# Nanobody contacts on a bacterial glutamine amidotransferase domain

This site posed a problem of mixed chemistry: acidic and basic side chains lay beside prolines, aromatic rings and exposed backbone, mostly in loops. A binder had to cover the nonpolar patches without leaving polar groups buried and unpaired. The target was a bacterial glutamine amidotransferase domain-containing protein, and the binder was a nanobody.

Target sequence: MVAIIKNVKEEGPGSIEDFLKENSIPFKIFEAELGEFPASLEEYKYLIVLGGPMGVYEMDLYPNLKRVAKIIEEALERGLKVLGVCLGAQLLAHVLGGRVYKGPRPEIGWLDIELTDSGKVDQAIRALAKHPETGEISTRFKVFHWHGDTFDLPSRAIHLARSDLYQNQAFKYEDRVYALQFHVEVTEELLSTWFENSPLKERVLSEFQTLKSEYSERAKNFYQALFK

Starting nanobody: DVQLVESGGGSVQAGGSLRLSCAASGRTISSRAMAWFRQAPGKEREFVVAIELGSGSPSYADSVKGRFTISVDNAKDTVYLQMNSLKPEDTAVYYCAANRFLYTEAEYMQYWGLGTQVTVSS

Co-folded model of the target and the binder:
């Protein structure tokens, strides 16, 4: 069973939920803004922590972030598999002792990540990197970015990806914890919601139309490797 | 849909005061910064003031420092701009903007209101 922490209303699980439904994998979404949190992680094998606009260094202003950090700690202690996306990745970095801080400028849109040597051979990241038409492992490919905060790599974490602007875009910890600064889960519906009334909307959505088939297949391959 | 609604614009004599407000309307997207920009006819849009919603920390353009004050009503998700000692040079359309990130440059603002006209006659 999969526990999904949804930090804010607008940042839902997207294609992660689609995958879980299509593969009949039981899951529960906990909406932090509604005060919903798992009472216990005993019945769960996976924890997924989604994105949000909050800064980890602003936990005093966002009590829900403190609760999510404690849930992550419990998941790590119990040996759950964990995926953090964007804010979820930053919370993972924080729990593992990494510093989270504001970057010099935001990354917003369809921009390349580049795999590290470790990323090229990692089971799950290789699945994401596999080009759906050629079968080749892409060492550089477009993903969706929507962040301004970044993090230092926690000690004992394995560095998996970078972007031109931010050294740390993905890491793994103990072969069961994945942190992705970029948004693997985006769908047309999510992007339409996120960029409603934004001057970036037309560009973001038109680029997605070009990338949609490839990105969706890369994401499915990643989820297949993650939830095997 | 427009998610930011400005109000409080109007006409005033030089030396007068106006108070602008900016409220979220309809579907709300969480933000960490809000700002006011203004644009006079034939000119580029310019920064007026910003505030970090968490800390309440403001930053003002030099041209308005000491005359304008930004404030936040967190209970109503509303930002106010008190404009005192108004000058003809302050005549512009004033735009509210919001950002999910702590960046106040216009090129990084993710959401914009439609603007409210402020006219200051000499």
């Amino acid at each position: 069973m999969v526990a999904i922490i949804k930090n804010v209303k607008e940042e839902g699980p997207g294609s992660i939920e689609d995958f879980l439904k299509e593969n009949s994998i039981p899951f529960k979404i906990f909406e932090a803004e509604l005060g919903e949190f798992p009472a216990s992680l005993e019945e769960y094998k996976y924890l997924i922590v989604l994105g949000g606009p909050m800064g980890v260094y602003e936990m005093d202003l966002y009590p829900n972030l403190k609760r999510v950090a404690k849930i992550i700690e419990e998941a790590l202690e119990r040996g759950l598999k964990v995926l953090g996306v964007c804010l979820g990745a930053q919370l993972l970095a924080h729990v593992l002792g990494g510093r989270v801080y504001k970057g010099p400028r935001p990354e917003i849109g369809w921009l390349d990540i580049e795999l590290t040597d470790s990323g090229k051979v990692d089971q799950a990241i290789r699945a994401l990197a596999k080009h759906p038409e050629t079968g080749e492992i892409s060492t550089r490919f477009k993903v969706f970015h929507w962040h301004g905060d970044t993090f230092d790599l926690p000690s004992r974490a394995i560095h998996l990806a970078r972007s031109d602007l931010y050294q740390n875009q993905a890491f793994k910890y103990e072969d069961r914890v994945y942190a992705l600064q970029f948004h693997v889960e985006v769908t047309e519906e999510l992007l339409s919601t996120w960029f409603e009334n934004s001057p970036l909307k037309e560009r973001v959505l038109s680029e997605f139309q070009t990338l949609k088939s490839e990105y969706s297949e890369r994401a499915k391959n990643f989820y297949q490797a993650l939830f095997k | 849909d427009v998610q930011l609604v400005e109000s409080g614009g109007g006409s005033v004599q030089a030396g007068g005061s106006l108070r602008l407000s900016c409220a979220a309307s309809g579907r709300t997207i969480s933000s960490r910064a809000m700002a006011w920009f203004r644009q006079a006819p034939g000119k580029e849009r310019e920064f007026v003031v910003a505030i970090e919603l968490g800390s309440g920390s403001p930053s003002y353009a030099d041209s308005v420092k000491g005359r304008f004050t930004i404030s936040v009503d967190n209970a109503k998700d509303t930002v106010y701009l008190q404009m005192n000692s108004l000058k003809p040079e302050d005549t512009a359309v004033y735009y509210c903007a919001a950002n999910r990130f702590l960046y106040t440059e216009a090129e990084y603002m993710q959401y914009w209101g439609l603007g409210t006209q402020v006219t200051v006659s000499s």

All structures were computed, and each verdict reflects a prediction about the interface, not a measured affinity. Numbering is sequential along each chain and follows no antibody scheme. Each mutant was made from, and compared with, the best design so far, called the baseline.

## The CDR3 aromatics and the CDR1 arginine

The first edit was tyrosine 103 to phenylalanine. This CDR3 tyrosine lay against target Lys102, Arg105, Pro106 and Gly148, and hydrogen-bonded to the backbone of Gly103 and Gly148. The mutant was neither a better nor a poorer predicted binder, and the baseline stood. Phenylalanine lost the hydrogen bonds but kept the packing and added target Pro104, suggesting that the ring mattered more than its hydroxyl.

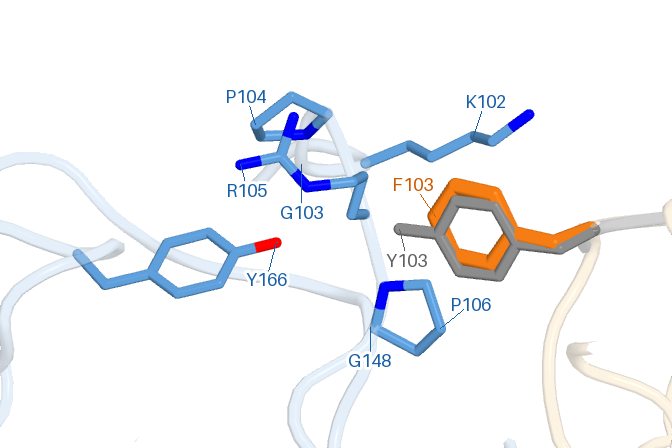
Tyrosine 103 to phenylalanine near target Lys102, Arg105, Pro106 and Gly148, with the old side chain gray, the new one orange and target residues blue. Throughout, dashed lines are the polar contacts of just the one model drawn; some don't hold up in repeat predictions, and the text doesn't count them.

The next mutant combined arginine 32 to phenylalanine, tyrosine 103 to leucine and tyrosine 108 to aspartate. Arg32, in CDR1, formed salt bridges with target Glu58 and Asp149, hydrogen-bonded to Tyr57 and touched Pro53 and Met54. Binder Tyr108 covered target Arg105 and Pro106. This was a far poorer predicted binder. It could not be placed reliably on the target, and no single edit could be blamed.

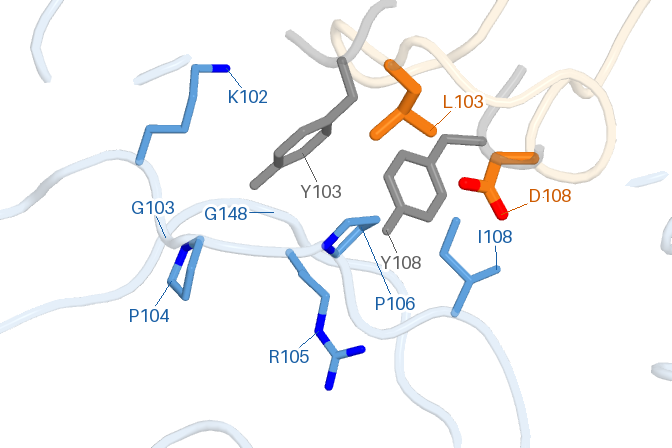
Tyrosine 103 to leucine and tyrosine 108 to aspartate, near target Lys102, Arg105, Pro106 and Ile108.

Glutamine was then tested in CDR3, in the edit phenylalanine 101 to glutamine. The ring had rested against target Ile108, Trp146 and His147. A poorer predicted binder resulted. Glutamine left that patch to touch target Gly148 and hydrogen-bond to Asp149, while binder Tyr103 lost its hydrogen bonds to the target backbone. The new polar contact apparently could not replace aromatic packing.

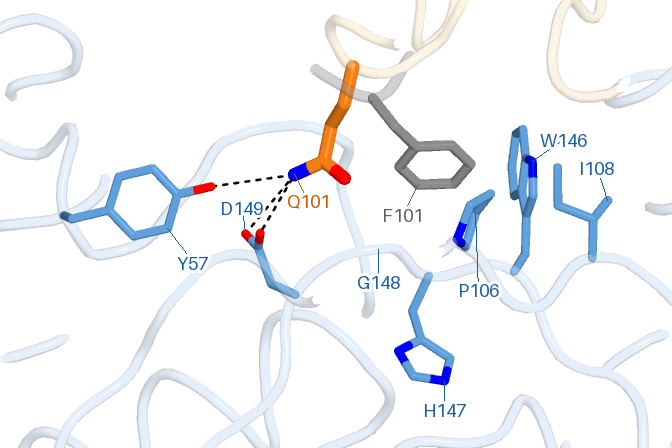
Phenylalanine 101 to glutamine, with target Ile108, Trp146, His147, Gly148 and Asp149.

Arginine 32 to leucine, made alone, replaced the partner of target Tyr57, Glu58 and Asp149. The mutant was a much poorer predicted binder. No dependable binding arrangement emerged, consistent with the arginine's charge and reach anchoring the complex.

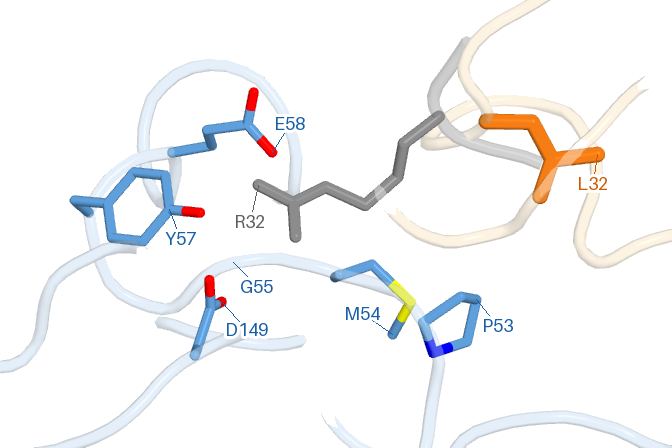
Arginine 32 to leucine, facing target Tyr57, Glu58 and Asp149.

## The end of CDR3

Tyrosine 111 to phenylalanine altered a residue that hydrogen-bonded to the backbone of target Trp194. Predicted binding was essentially unchanged, and the edit was not kept. The ring now leaned on target Asn197, and binder Gln110 lost its hydrogen bond to target Trp146. Neither hydrogen bond seemed essential.

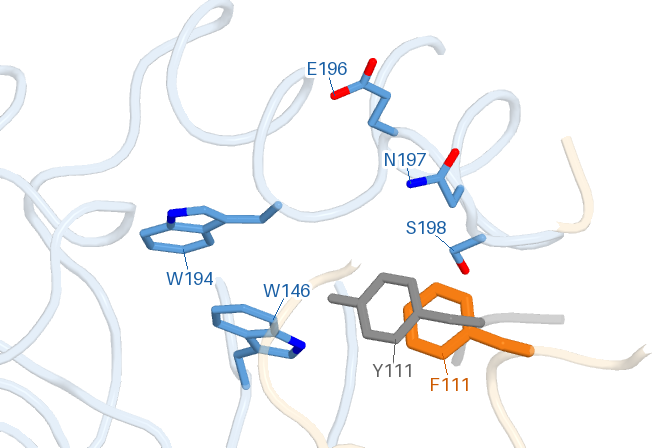
Tyrosine 111 to phenylalanine beside target Trp194 and Asn197.

Glutamine 110 to glycine removed a side chain that touched target Ile108 and hydrogen-bonded to Trp146; the residue also made a backbone hydrogen bond with Ser198. The mutant was a comparable predicted binder, so the baseline remained. Glycine only grazed target residues 197 to 199, while binder Tyr111 gained contact with Asn197. The glutamine probably contributed little overall.

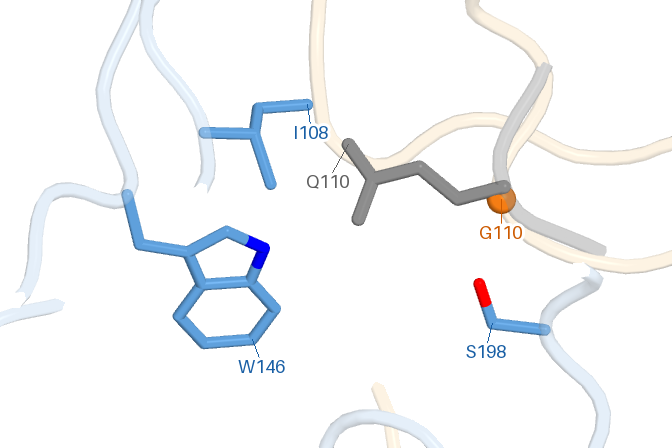
Glutamine 110 to glycine, with target Ile108, Trp146 and Ser198.

## The middle of CDR3

Phenylalanine 101 to tyrosine added a hydroxyl to the ring contacting target Ile108, Trp146 and His147. This gave a poorer predicted binder. Tyrosine kept those contacts, reached target Gly148 and hydrogen-bonded to Trp146, so the contacts did not explain the decline. Stripping water from the hydroxyl may have cost more than its bond returned.

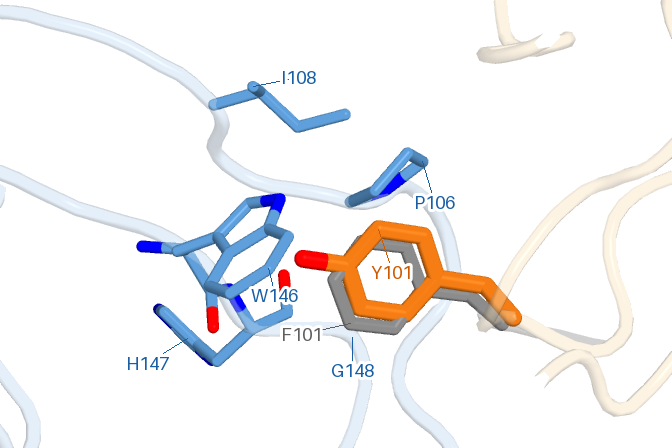
Tyrosine replacing phenylalanine 101 near target Ile108, Trp146, His147 and Gly148.

Tyrosine 103 to valine shortened the residue spanning target Lys102, Arg105, Pro106 and Gly148. The mutant was a poorer predicted binder. Valine reached only Pro106, and the nanobody shifted: its Leu102 left target Lys102, which paired with binder Glu52 instead. Since phenylalanine had been tolerated, the likely cause was loss of the broad ring.

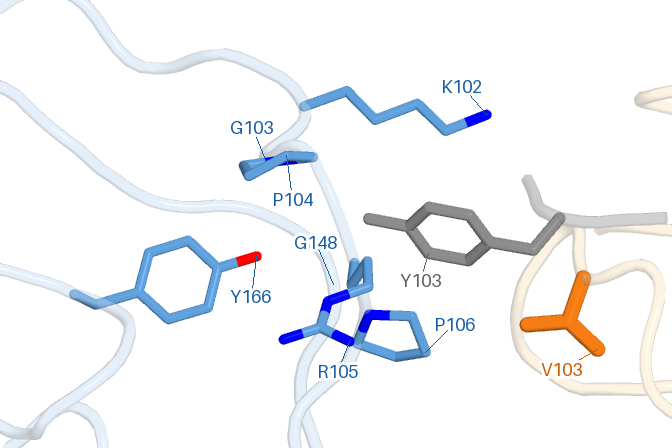
Tyrosine 103 to valine beside the target loop from Lys102 to Pro106.

## CDR1 and its CDR3 neighbours

Alanine 33 to leucine enlarged a CDR1 residue with no consistent target contact. It produced a better predicted binder and became the baseline. Leucine made no lasting target contact either, and binder Gln110 lost its bond to target Trp146. The contacts offered no explanation, although the larger side chain may have supported the binding loops from within.

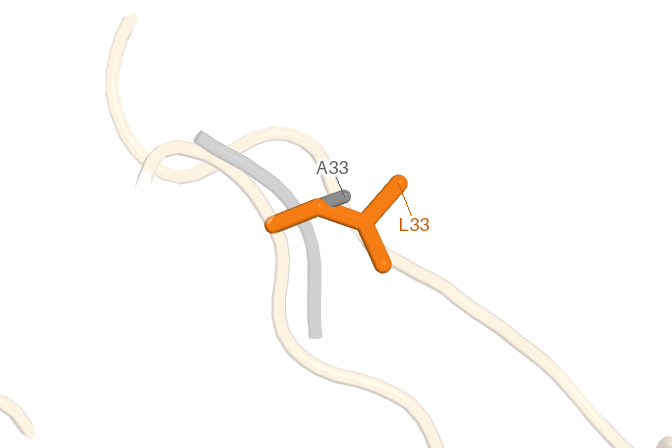
Alanine 33 to leucine, with no target residue close enough to be drawn.

On this baseline, tyrosine 111 to leucine replaced a ring that now rested on target Asn197. The mutant was about as good a predicted binder and was not adopted. Leucine kept that contact, suggesting that no ring was required here.

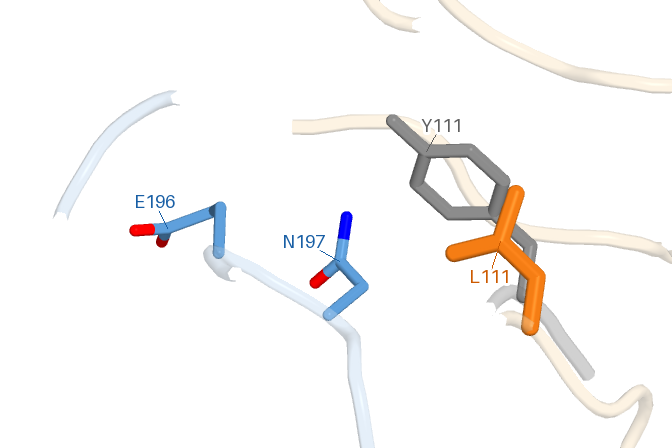
Tyrosine 111 to leucine near target Glu196 and Asn197.

Arginine 32 to proline, phenylalanine 101 to valine and leucine 102 to phenylalanine were made together. Arg32 held its earlier partners and also hydrogen-bonded to the backbone of target Pro53. Phe101 touched target Pro106, Ile108, Trp146 and His147, while Leu102 met target Lys102 through packing and a backbone hydrogen bond. The combination was a far poorer predicted binder. Proline retained only Pro53 and valine only His147, whereas Phe102 preserved the Lys102 contacts. Lost salt bridges and packing plausibly contributed, but their shares could not be separated.

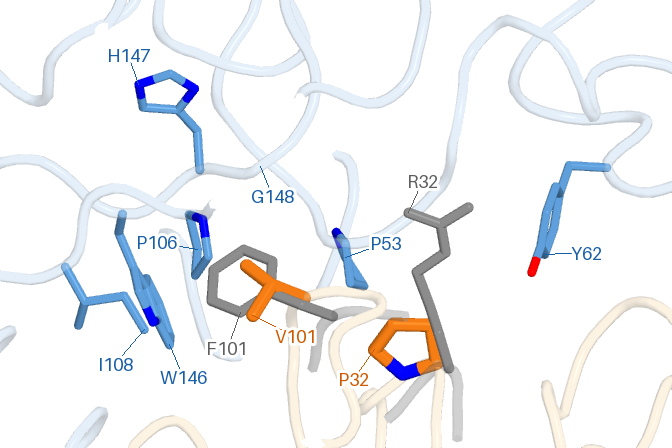
Arginine 32 to proline and phenylalanine 101 to valine, with target Pro53, Ile108, Trp146 and His147.

Arginine 32 to leucine was repeated with Leu33 present, removing the side chain paired with target Glu58 and Asp149. The result was again a much poorer predicted binder. Leucine found no stable partner, and binder Ser30 lost its hydrogen bond to target Glu10. A short, neutral side chain appeared unable to serve this acidic patch.

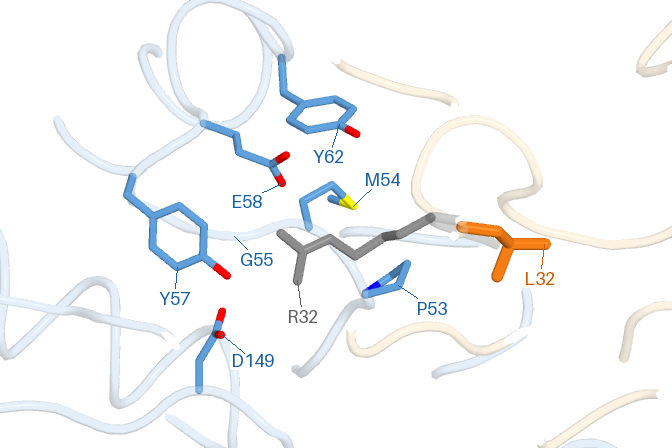
Leucine replacing arginine 32 opposite target Met54, Tyr57, Glu58 and Asp149.

Leucine 102 to tryptophan enlarged the binder residue lying against target Lys102. This mutant was a poorer predicted binder. Tryptophan still touched the lysine but lost the backbone hydrogen bond, and binder Tyr103 lost its contact with the lysine and its bond to target Gly148. The lysine gained a salt bridge with binder Glu52 but also lay near the like-charged Arg32. The bulky indole probably disturbed the local fit.

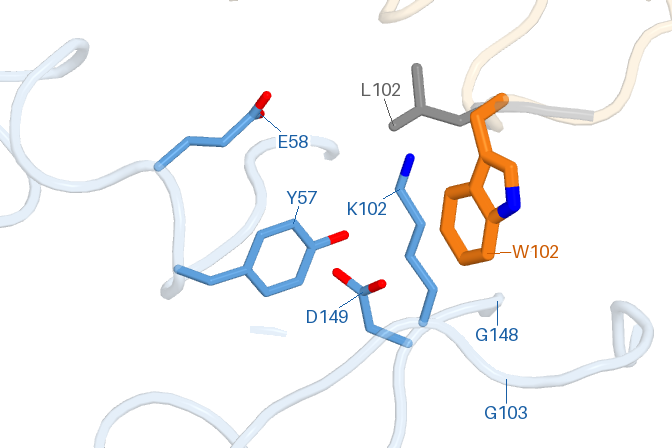
Leucine 102 to tryptophan, with target Tyr57, Lys102, Gly148 and Asp149.

## CDR1 beside target Glu10, and the CDR3 tip

Serine 30 to leucine replaced a residue hydrogen-bonded to target Glu10. A better predicted binder emerged and became the baseline. Leucine lay against Glu10, binder Arg27 gained a salt bridge with target Glu33, and binder Tyr108 reached target Ile108. The added packing and charge pairing may have outweighed the loss of hydrogen bonds, including that between binder Arg32 and target Pro53.

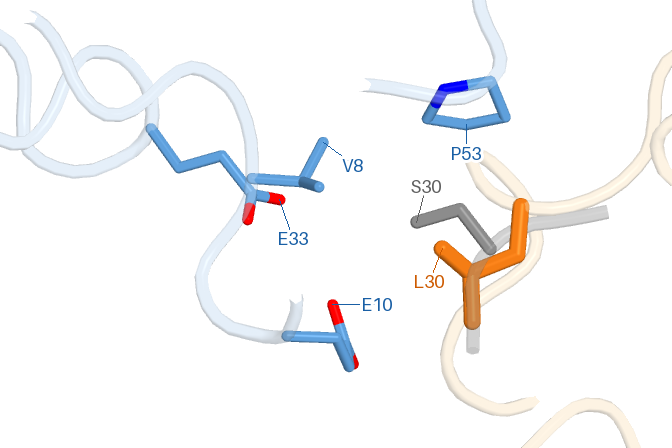
Serine 30 to leucine near target Val8, Glu10, Glu33 and Pro53.

Serine 31 to isoleucine, tyrosine 103 to phenylalanine and threonine 104 to proline were then combined. Ser31 and Thr104 had no persistent target contacts, while Tyr103 lay along target residues 102 to 106 and Gly148. The mutant was a better predicted binder, and all three edits were carried forward. Ile31 and Pro104 likewise stayed off the target, Phe103 kept most of the ring contacts, and binder Ile29 gained target Val8. Phenylalanine alone had been neutral on an earlier baseline, so a change in loop shape or stiffness was plausible, but no edit could be credited individually.

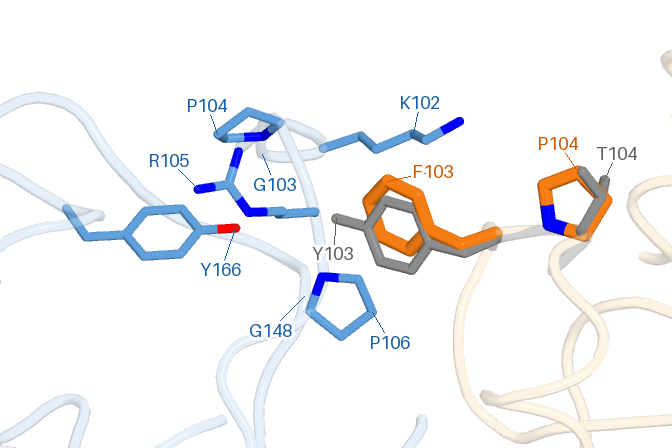
Tyrosine 103 to phenylalanine and threonine 104 to proline, beside target Lys102, Pro104, Arg105 and Pro106.

Arginine 27 to threonine changed a CDR1 residue that formed salt bridges with target Glu10 and Glu33 while touching the like-charged Lys9. This was a poorer predicted binder, and arginine was retained. Threonine merely brushed Glu10, suggesting that the salt bridges had been worth more than any repulsion from Lys9.

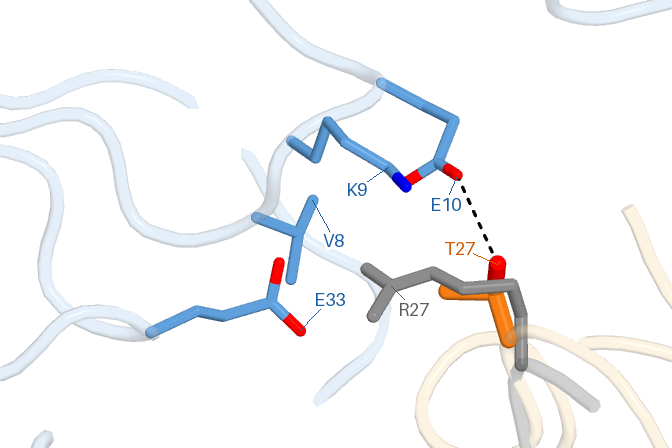
Arginine 27 to threonine, with target Lys9, Glu10 and Glu33.

## What the target asked of a binder

The best design carried Leu30, Ile31, Leu33, Phe103 and Pro104. It was a far better predicted binder than the starting nanobody, and its interface was modelled with confidence.

Final nanobody: DVQLVESGGGSVQAGGSLRLSCAASGRTILIRLMAWFRQAPGKEREFVVAIELGSGSPSYADSVKGRFTISVDNAKDTVYLQMNSLKPEDTAVYYCAANRFLFPEAEYMQYWGLGTQVTVSS

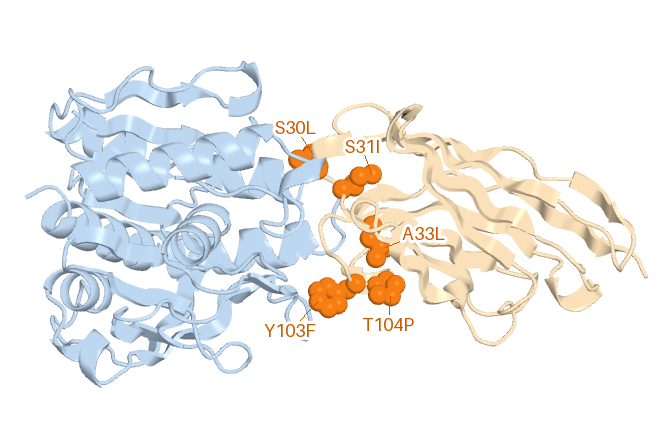
The final complex, with the target pale blue, the nanobody pale orange and side chains that differ from the start as orange spheres.

The predictions favored long, positive side chains opposite the target's acidic patches: above all Arg32 for Glu58 and Asp149, and also Arg27 for Glu10 and Glu33. Binder Arg100 paired with target Glu11 but was never varied. They also favored phenylalanine at binder position 101, against target Ile108, Trp146 and His147, and phenylalanine or tyrosine at 103, along the target's Lys102 to Pro106 loop.

Leucine was preferred to serine at binder position 30 and to alanine at 33, and to tryptophan at 102. Positions 110 and 111 tolerated the edits tested. The predictions argued against removing the charge at 27 or 32, adding polarity at 101, or shrinking the ring at 103 to a small aliphatic side chain.